# Substitutions in an antibody Fv directed at Sm D3

The binder covers a surface of small nuclear ribonucleoprotein Sm D3 from Pichiaceae that combines the N-terminal loop and helix with a late β-strand and the helical stretch that follows it. Exposed hydrophobic side chains lie here among charged ones. All structures and binding outcomes below are computed predictions, not laboratory measurements.

Target sequence: MGISVPIKLLNEAQGHIISLELNNGISYRGKLIEAEDNMNVQLKDVVVIGKDGSTQKASQVYIRGSQIQFFSLPEILVHAPMFETSKGQVSKKN

Starting Fv: VH: EVQLVQSGAEVKKPGASVKVSCKASGYNFTESVLHWVRQAPGQGLEWIGGITIIRDATKYRRKFQGRVTMTADTSTSTVYMELSSLRSEDTAVYYCTRLANPTKPGGSAYWGQGTLVTVSS VL: DVQVTQSPSSLSASVGDRVTITCRSSQSLQNEYGLNLLSWYLHKPGKAPQLLIYGASNRASGVPDRFSGSGSGTDFTLTISSLQPEDFATYYCLQQLKAPSTFGQGTKVEIK

The predicted pose of the binder on its target:
Amino acid sequence: MGISVPIKLLNEAQGHIISLELNNGISYRGKLIEAEDNMNVQLKDVVVIGKDGSTQKASQVYIRGSQIQFFSLPEILVHAPMFETSKGQVSKKN
Amino acid sequence: EVQLVQSGAEVKKPGASVKVSCKASGYNFTESVLHWVRQAPGQGLEWIGGITIIRDATKYRRKFQGRVTMTADTSTSTVYMELSSLRSEDTAVYYCTRLANPTKPGGSAYWGQGTLVTVSS
Amino acid sequence: DVQVTQSPSSLSASVGDRVTITCRSSQSLQNEYGLNLLSWYLHKPGKAPQLLIYGASNRASGVPDRFSGSGSGTDFTLTISSLQPEDFATYYCLQQLKAPSTFGQGTKVEIK
Repeated sequence: MGISVPIKLLNEAQGHIISLELNNGISYRGKLIEAEDNMNVQLKDVVVIGKDGSTQKASQVYIRGSQIQFFSLPEILVHAPMFETSKGQVSKKN
Repeated sequence: EVQLVQSGAEVKKPGASVKVSCKASGYNFTESVLHWVRQAPGQGLEWIGGITIIRDATKYRRKFQGRVTMTADTSTSTVYMELSSLRSEDTAVYYCTRLANPTKPGGSAYWGQGTLVTVSS
Repeated sequence: DVQVTQSPSSLSASVGDRVTITCRSSQSLQNEYGLNLLSWYLHKPGKAPQLLIYGASNRASGVPDRFSGSGSGTDFTLTISSLQPEDFATYYCLQQLKAPSTFGQGTKVEIK
């Protein structure tokens, strides 16, 4: 049971390498070029990983959001405020 | 099969330094953030600091600023925490950890086995 | 710094009891994406902490159904619906919205 990713976070992942898994167990890893509000995504320079662990490459893939079980996004996207300060300084919230 | 394996227990005198290692395996090391957390006897968990591997950026709790240094070696997938000017109150179990992360399925939190550092005269 | 305060500090309970632990933050833990950056950990002496709940309400992989989390913003709750022998431990909430990350002071759950 995966967690729904907020669309704003998915949009922030554009330009990053992401992973996703389809409902049928096939996984994709590639650069996120575009995310649509309905969670359709376009990936570039893609590795497709079958349920048996086999891999194939694709230059571009368009994946419908309805087929995606979960995303794996770069954790720095959520942790940016925690590390978002001038070098050697603490958060300015205080 | 994600693992975080820490170096062994250490006994130090006040004023010395300690360097604890944490070797990561089973995941993409460079895309992660690693944290150090300690627990002194009879105390709760205390966050010390963290390092974003890809940015090589660190953040430390203010009380440790100036005495702690966290570094990463991507060739060995290992993070180090060095704590200097040790005092008896630095006696604790030190953990390296990937703390909970909502960008990953299941939260993807993992902890090292802990390293006991004892500071005694 | 963001403070998180747990209640109670300790409790005694029997196997089968429903246990509720609260965590209150000095400021909202919701980030710009609507995620609540609050997690719950279980910790036993001599063992590494174990993640139970992330994002305030999501059960981590392999965590039994009896554990649930709720709340948003500043007020959060961990519930154990039917306490088991292995659940006697100390429980911590952790905020990860702002550095320094801060743990609550812990809640020790002891056998009655």

Numbering is sequential along each chain. Binder residues carry the label VH or VL, and unlabelled residues belong to the target. Each step is compared with the working design, the best variant so far.

## Step 1: VH G50R

VH G50R is predicted to be highly detrimental to binding relative to the starting design. VH Gly50, in CDR-H2, only grazes Phe83, and the arginine variant yields no reliable model of the complex. A long, charged side chain may not fit so close to that ring. The glycine stays.

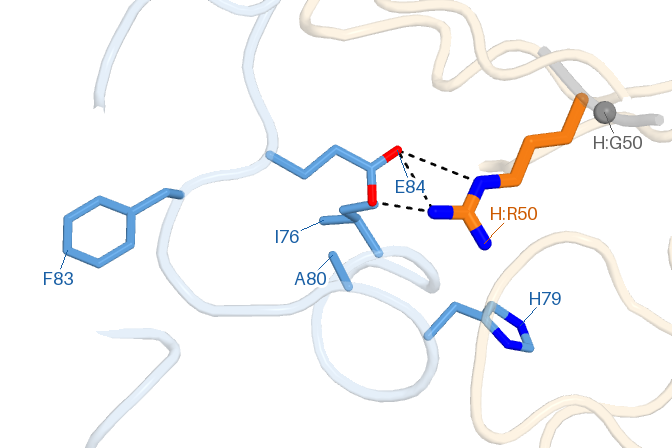
VH G50R, with the old side chain in gray, the new one in orange, and target Ile76, His79, Ala80, Phe83 and Glu84 in blue. In every panel, a dashed line is a polar contact in that particular model; the text goes by what most predictions agree on, which may be fewer bonds.

## Step 2: VH K104T

VH K104T leaves the Fv about equally good in predicted binding. In CDR-H3, VH Lys104 rests against Ser72 and hydrogen bonds to both that serine and the Leu73 backbone. Threonine keeps only the bond to Ser72, which suggests that the lysine's length and positive charge bring little net benefit. The substitution is not kept.

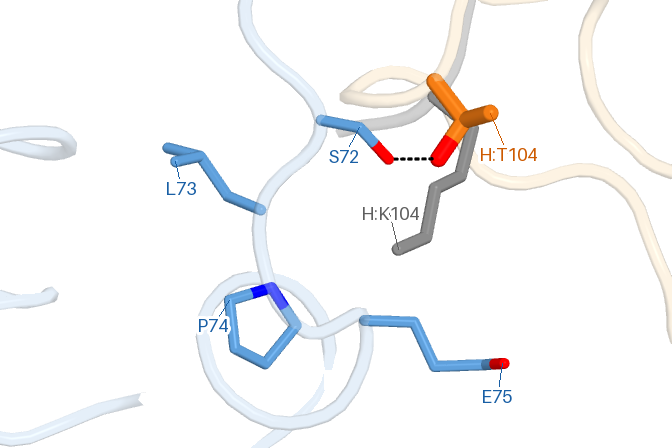
VH K104T beside target Ser72, Leu73, Pro74 and Glu75.

## Step 3: VL Y33V

Should VL Y33V be made, recognition of the target is expected to deteriorate sharply. VL Tyr33, in CDR-L1, lies across Lys8, Leu9 and Glu12 of the N-terminal helix. With valine, the Fv cannot be placed with confidence. A short, branched side chain probably cannot span the helix face as the ring does, and the tyrosine remains.

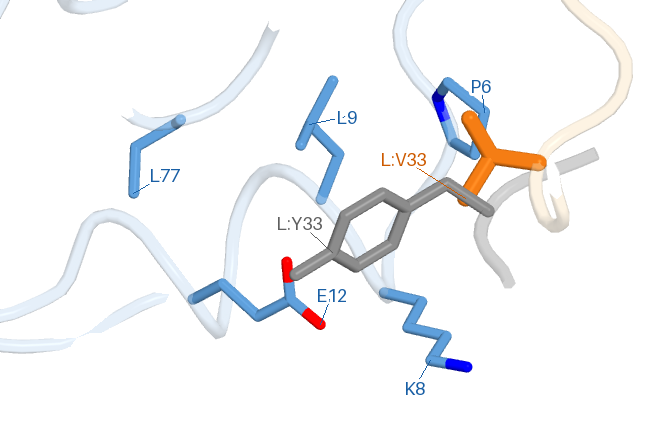
VL Y33V with target Pro6, Lys8, Leu9, Glu12 and Leu77.

## Step 4: VH K104E

The Fv carrying VH K104E outperforms the working design in modelled binding. Glutamate retains the lysine's hydrogen bond and packing with Ser72, while giving up the bond to the Leu73 backbone. No contact is added to explain the gain. Since neutral threonine makes little difference, the negative charge may be what helps, although no salt bridge appears. VH K104E enters the working design.

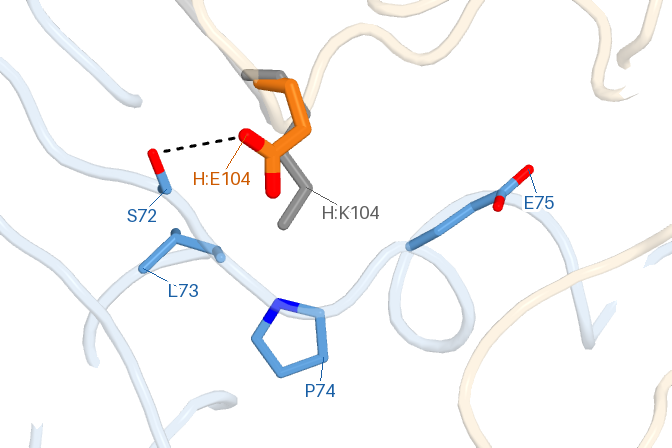
VH K104E beside target Ser72, Leu73, Pro74 and Glu75.

## Step 5: VL Y33T

VL Y33T is predicted to be very harmful to binding. The tyrosine's packing on Lys8, Leu9 and Glu12 again gives way to a complex too uncertain to interpret. Threonine resembles valine in shape but carries a hydroxyl, so the shared loss points to a need for the ring's size and reach. VL Tyr33 stays.

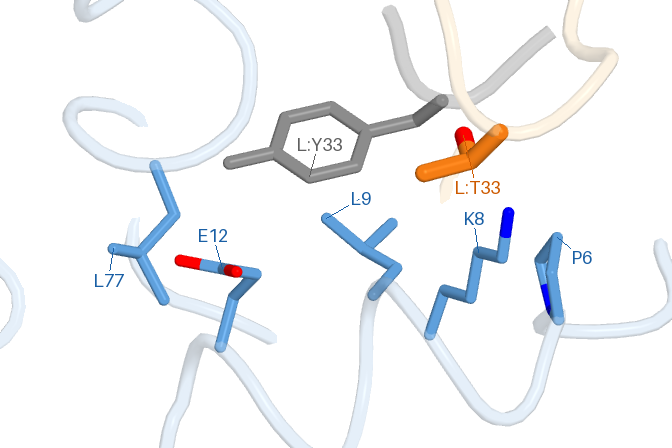
VL Y33T with target Pro6, Lys8, Leu9, Glu12 and Leu77.

## Step 6: VL S101V

VL S101V makes the Fv a stronger binder in the prediction. VL Ser101, in CDR-L3, hardly reaches Met82, whereas valine packs against it. Exchanging a small polar group for a branched hydrocarbon plausibly gives the methionine a better hydrophobic partner. The substitution is carried forward alongside VH K104E.

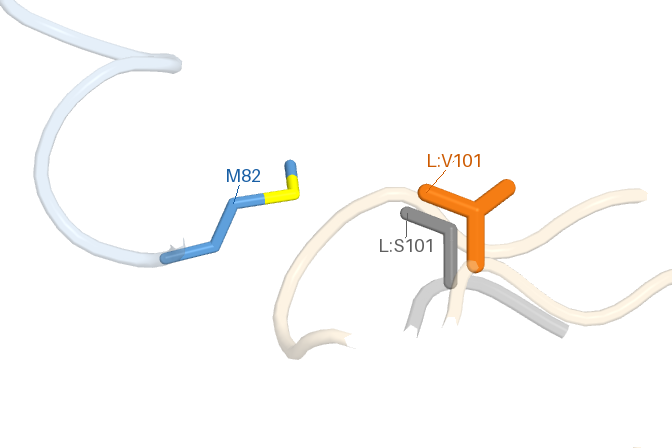
VL S101V next to target Met82.

## Step 7: VH L99I

With VH L99I, recognition is expected to fall steeply. VH Leu99, in CDR-H3, has no consistent target contact, and isoleucine merely brushes Glu75. Elsewhere, VL Gln96 gains a hydrogen bond to His79, and VH Thr103 loses its packing on Pro74. These small shifts do not readily explain so large a loss; branching nearer the backbone may disturb the loop's shape. The leucine is retained.

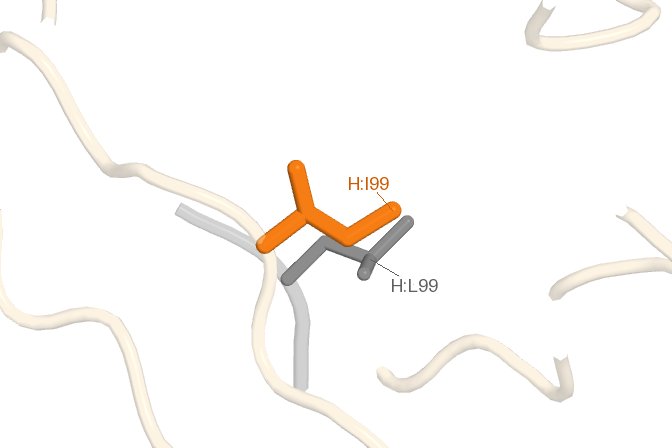
VH L99I, with no target residue near enough to draw.

## Step 8: VH E104S and VL L97N

The variant bearing VH E104S and VL L97N falls far short of the working design in predicted binding. VH Glu104 hydrogen bonds to Ser72, which the shorter serine scarcely reaches. In CDR-L3, VL position 97 only skims Met82 with either side chain. VH Thr103 also loses contact with Pro74. The missing hydrogen bond is a plausible cause, but neither substitution is tested alone. Both are dropped.

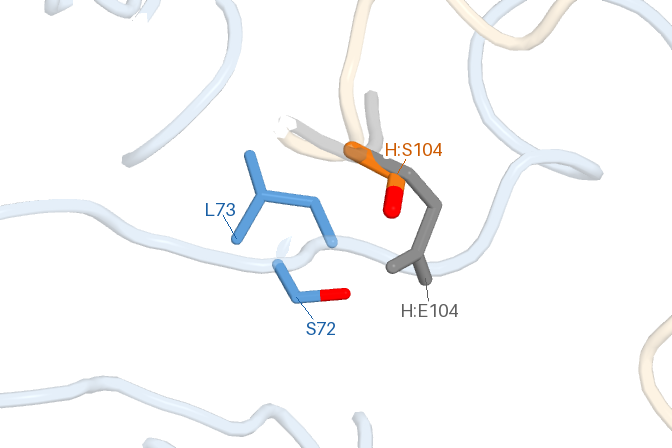
VH E104S beside target Ser72 and Leu73.

## Step 9: VH P105Y and VL E32K

Together, VH P105Y and VL E32K are predicted to benefit binding. In CDR-H3, VH Pro105 sits against Phe70 and Ser72; tyrosine keeps Phe70 and trades Ser72 for Ile3, bridging two hydrophobic residues. In CDR-L1, VL Glu32 has only a glancing contact with Lys8, while the lysine variant forms a backbone hydrogen bond to it. Neighbouring VL Tyr33 also gains packing on Val78. Either substitution could account for the gain, and both join the working design.

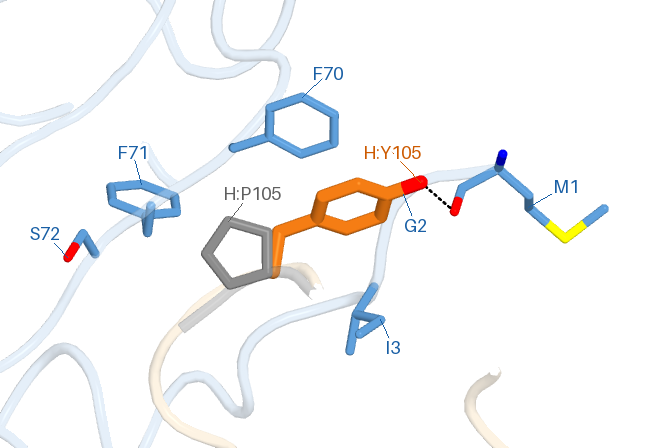
VH P105Y among target Met1, Gly2, Ile3, Phe70, Phe71 and Ser72.

## Step 10: VH R55K and VL A99R

VH R55K with VL A99R leaves a much weaker binder, as modelled. In CDR-H2, VH Arg55 lightly touches Val90 and Lys92, whereas lysine settles on Ile76. In CDR-L3, VL Ala99 grazes Met82, whereas arginine packs against it and hydrogen bonds to its backbone.

VH His35 gains contact with Phe83, but VH Thr52 shifts from Phe83 to Ile76, and VH Thr103 loses its packing on Pro74 and Glu75. The new contacts may come at the expense of better ones, though the cost cannot be assigned to either substitution. Neither is kept.

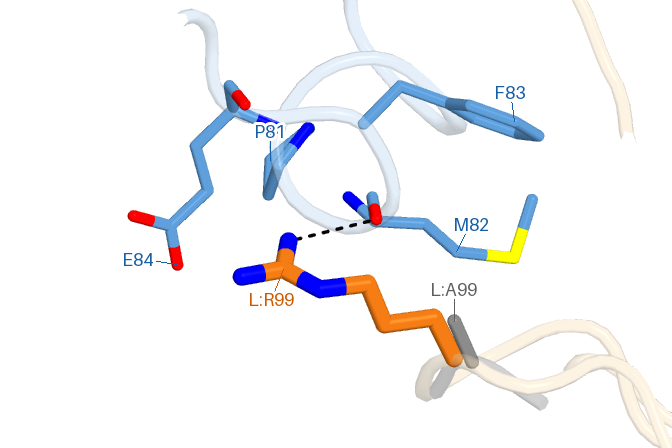
VL A99R with target Pro81, Met82, Phe83 and Glu84.

## Step 11: VL N58R and VL Q96G

If VL N58R and VL Q96G are made, recognition is expected to worsen greatly. In CDR-L2, the packing of VL Asn58 on Ile3 is replaced by a hydrogen bond from arginine to the Ser4 backbone. In CDR-L3, VL Gln96 lies against His79, while glycine makes only faint contact with Met82.

VH Val33 and VH Ala100 now engage His79, and VL Lys32 forms a salt bridge with Glu12. However, VH Val33 loses its backbone hydrogen bond and packing with Glu75, and VH Thr103 leaves Pro74. The pair seems to seat the target less favorably, and the working design is unchanged.

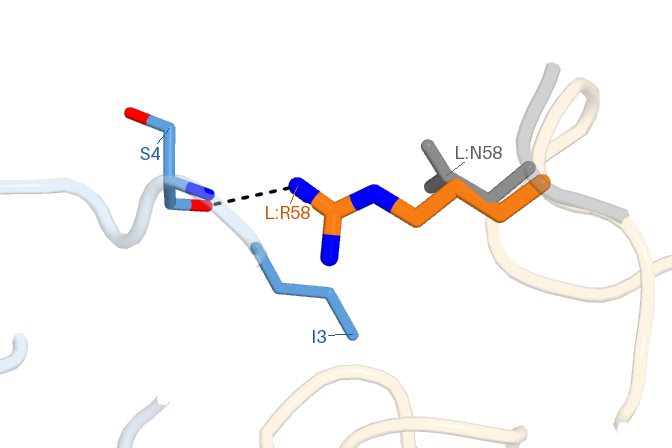
VL N58R near target Ile3 and Ser4.

## Step 12: VH R98F

The Fv with VH R98F underperforms the working design by a wide margin in computed binding. VH Arg98, at the base of CDR-H3, forms a salt bridge with Glu75; phenylalanine finds no lasting target contact. Further along the loop, VH Pro102 loses its packing on Val78, as does VH Thr103 on Pro74 and Glu75. The charge pair probably both compensates the glutamate and holds the loop against the target. The arginine stays.

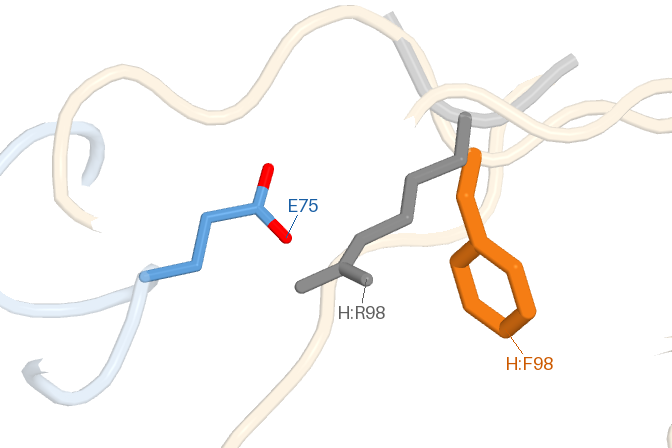
VH R98F with target Glu75.

## Step 13: VH T52Y

VH T52Y is expected to be strongly detrimental to binding. VH Thr52, in CDR-H2, rests on Phe83. Tyrosine touches both Phe83 and Ile76, and VH Ala57 also reaches Phe83. Meanwhile, VH Thr103 loses packing on Pro74 and Glu75, and VH Glu104 loses its hydrogen bond to Ser72. The bulky ring may lever the target away from CDR-H3. The threonine is retained.

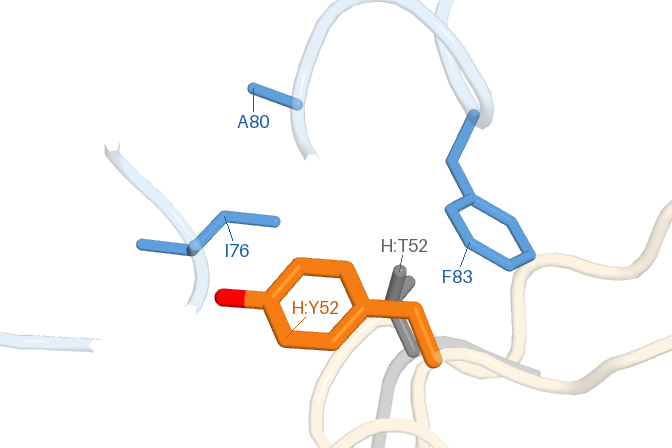
VH T52Y with target Ile76, Ala80 and Phe83.

## Step 14: VH E31Q

VH E31Q leaves predicted binding about where it is. VH Glu31, in CDR-H1, forms a salt bridge with Arg29 in the starting design, but in the working design it only skirts Arg29, Glu75 and Ile76. Glutamine packs against Pro74, and VH Thr52 picks up Ala80. The charge appears dispensable in this setting, and the substitution is not adopted.

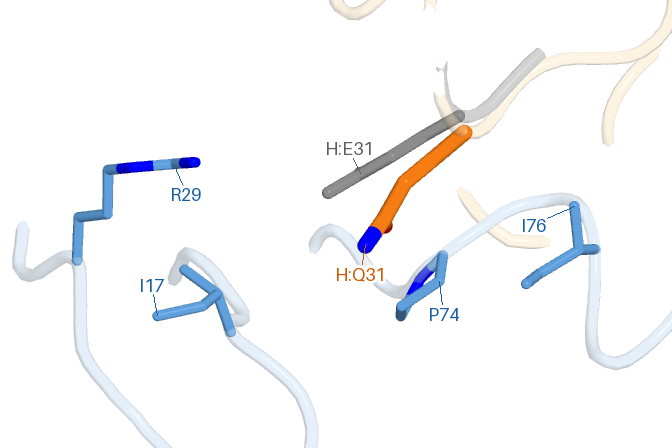
VH E31Q with target Ile17, Arg29, Pro74 and Ile76.

## Step 15: VH G50D

Should VH G50D be introduced, recognition is predicted to deteriorate severely. Glycine lies just within reach of Phe83, while aspartate makes no stable target contact. VH Val33, VH Thr52 and VH Lys59 all lose their packing on Phe83, and new contacts from VH Arg55 to Ile76 and VH Lys59 to Val90 do not compensate. Taken with the arginine result, this suggests that the Phe83 pocket tolerates added bulk or charge poorly. The glycine remains.

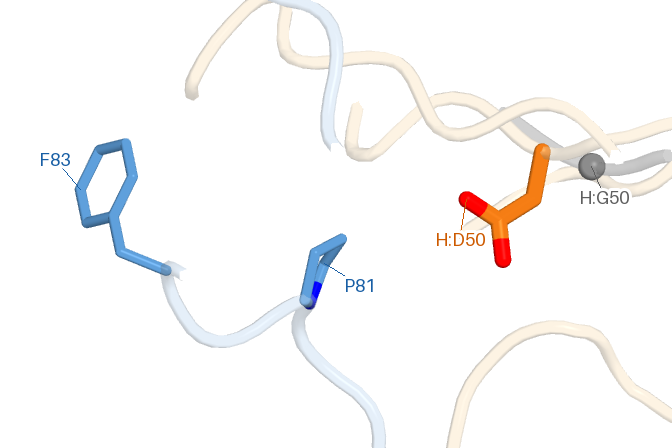
VH G50D near target Pro81 and Phe83.

## Step 16: VH Y105E

The Fv carrying VH Y105E roughly matches the working design in modelled binding. Tyrosine packs against Ile3 and Phe70; glutamate keeps the Phe70 contact and hydrogen bonds to the Ile3 backbone. An aromatic ring therefore seems unnecessary here, perhaps because a polar bond can stand in for the lost packing. The working design keeps the tyrosine.

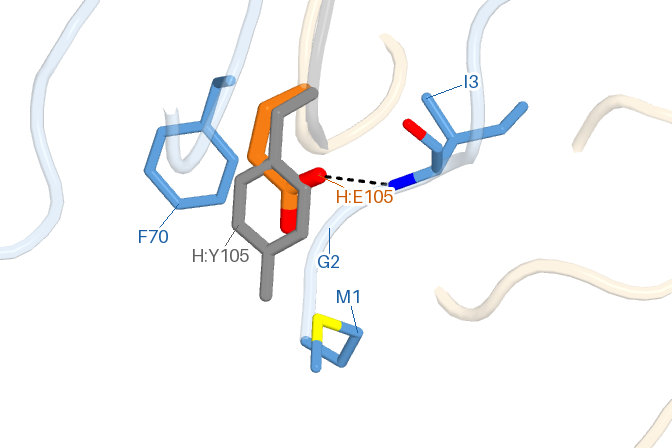
VH Y105E with target Met1, Gly2, Ile3 and Phe70.

## The resulting design

The best design is the one from step 9, which carries VH K104E, VH P105Y, VL E32K and VL S101V. It is predicted to bind far better than the starting Fv, with moderate confidence in the modelled interface.

Final Fv: VH: EVQLVQSGAEVKKPGASVKVSCKASGYNFTESVLHWVRQAPGQGLEWIGGITIIRDATKYRRKFQGRVTMTADTSTSTVYMELSSLRSEDTAVYYCTRLANPTEYGGSAYWGQGTLVTVSS VL: DVQVTQSPSSLSASVGDRVTITCRSSQSLQNKYGLNLLSWYLHKPGKAPQLLIYGASNRASGVPDRFSGSGSGTDFTLTISSLQPEDFATYYCLQQLKAPVTFGQGTKVEIK

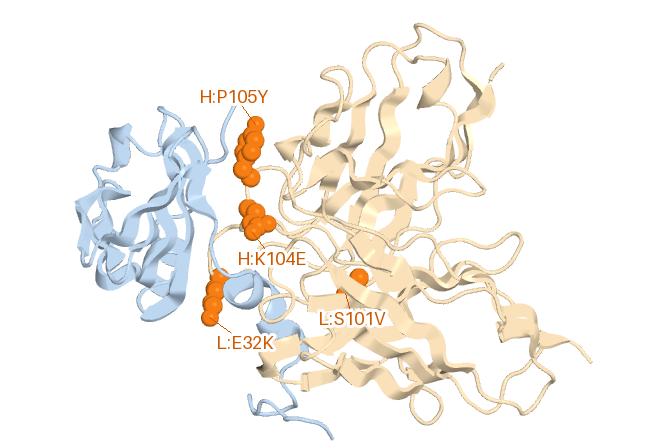
The whole final complex, with the target in pale blue, the binder in pale orange, and side chains that differ from the start as orange spheres.

## What this target wants from a binder

The predictions favor a CDR-H3 laid closely along the target from Phe70 to Val78. VH Arg98 supplies a positive partner for Glu75, and VH Thr103 pairs with the Leu73 backbone while packing on Pro74, Glu75 and Val78. At VH 104, glutamate bonded to Ser72 fares best of the residues tried. VH 105 accepts tyrosine or glutamate, each reaching Ile3 and Phe70.

On the light chain, they favor a large aromatic residue at VL 33 against the N-terminal helix and a compact hydrophobic one at VL 101 against Met82. Lysine at VL 32 belongs to a favorable pair, though its own share is unknown. Phe83 is best accommodated with glycine at VH 50 and a small side chain such as threonine at VH 52.

The predictions argue against short, branched residues at VL 33, charged side chains at VH 50, a bulky ring at VH 52, and loss of the Glu75 salt bridge. Even the conservative exchange of VH Leu99 for isoleucine is costly. Added contacts elsewhere are generally a poor trade in these models when they loosen the hold on Pro74, Glu75 or Phe83.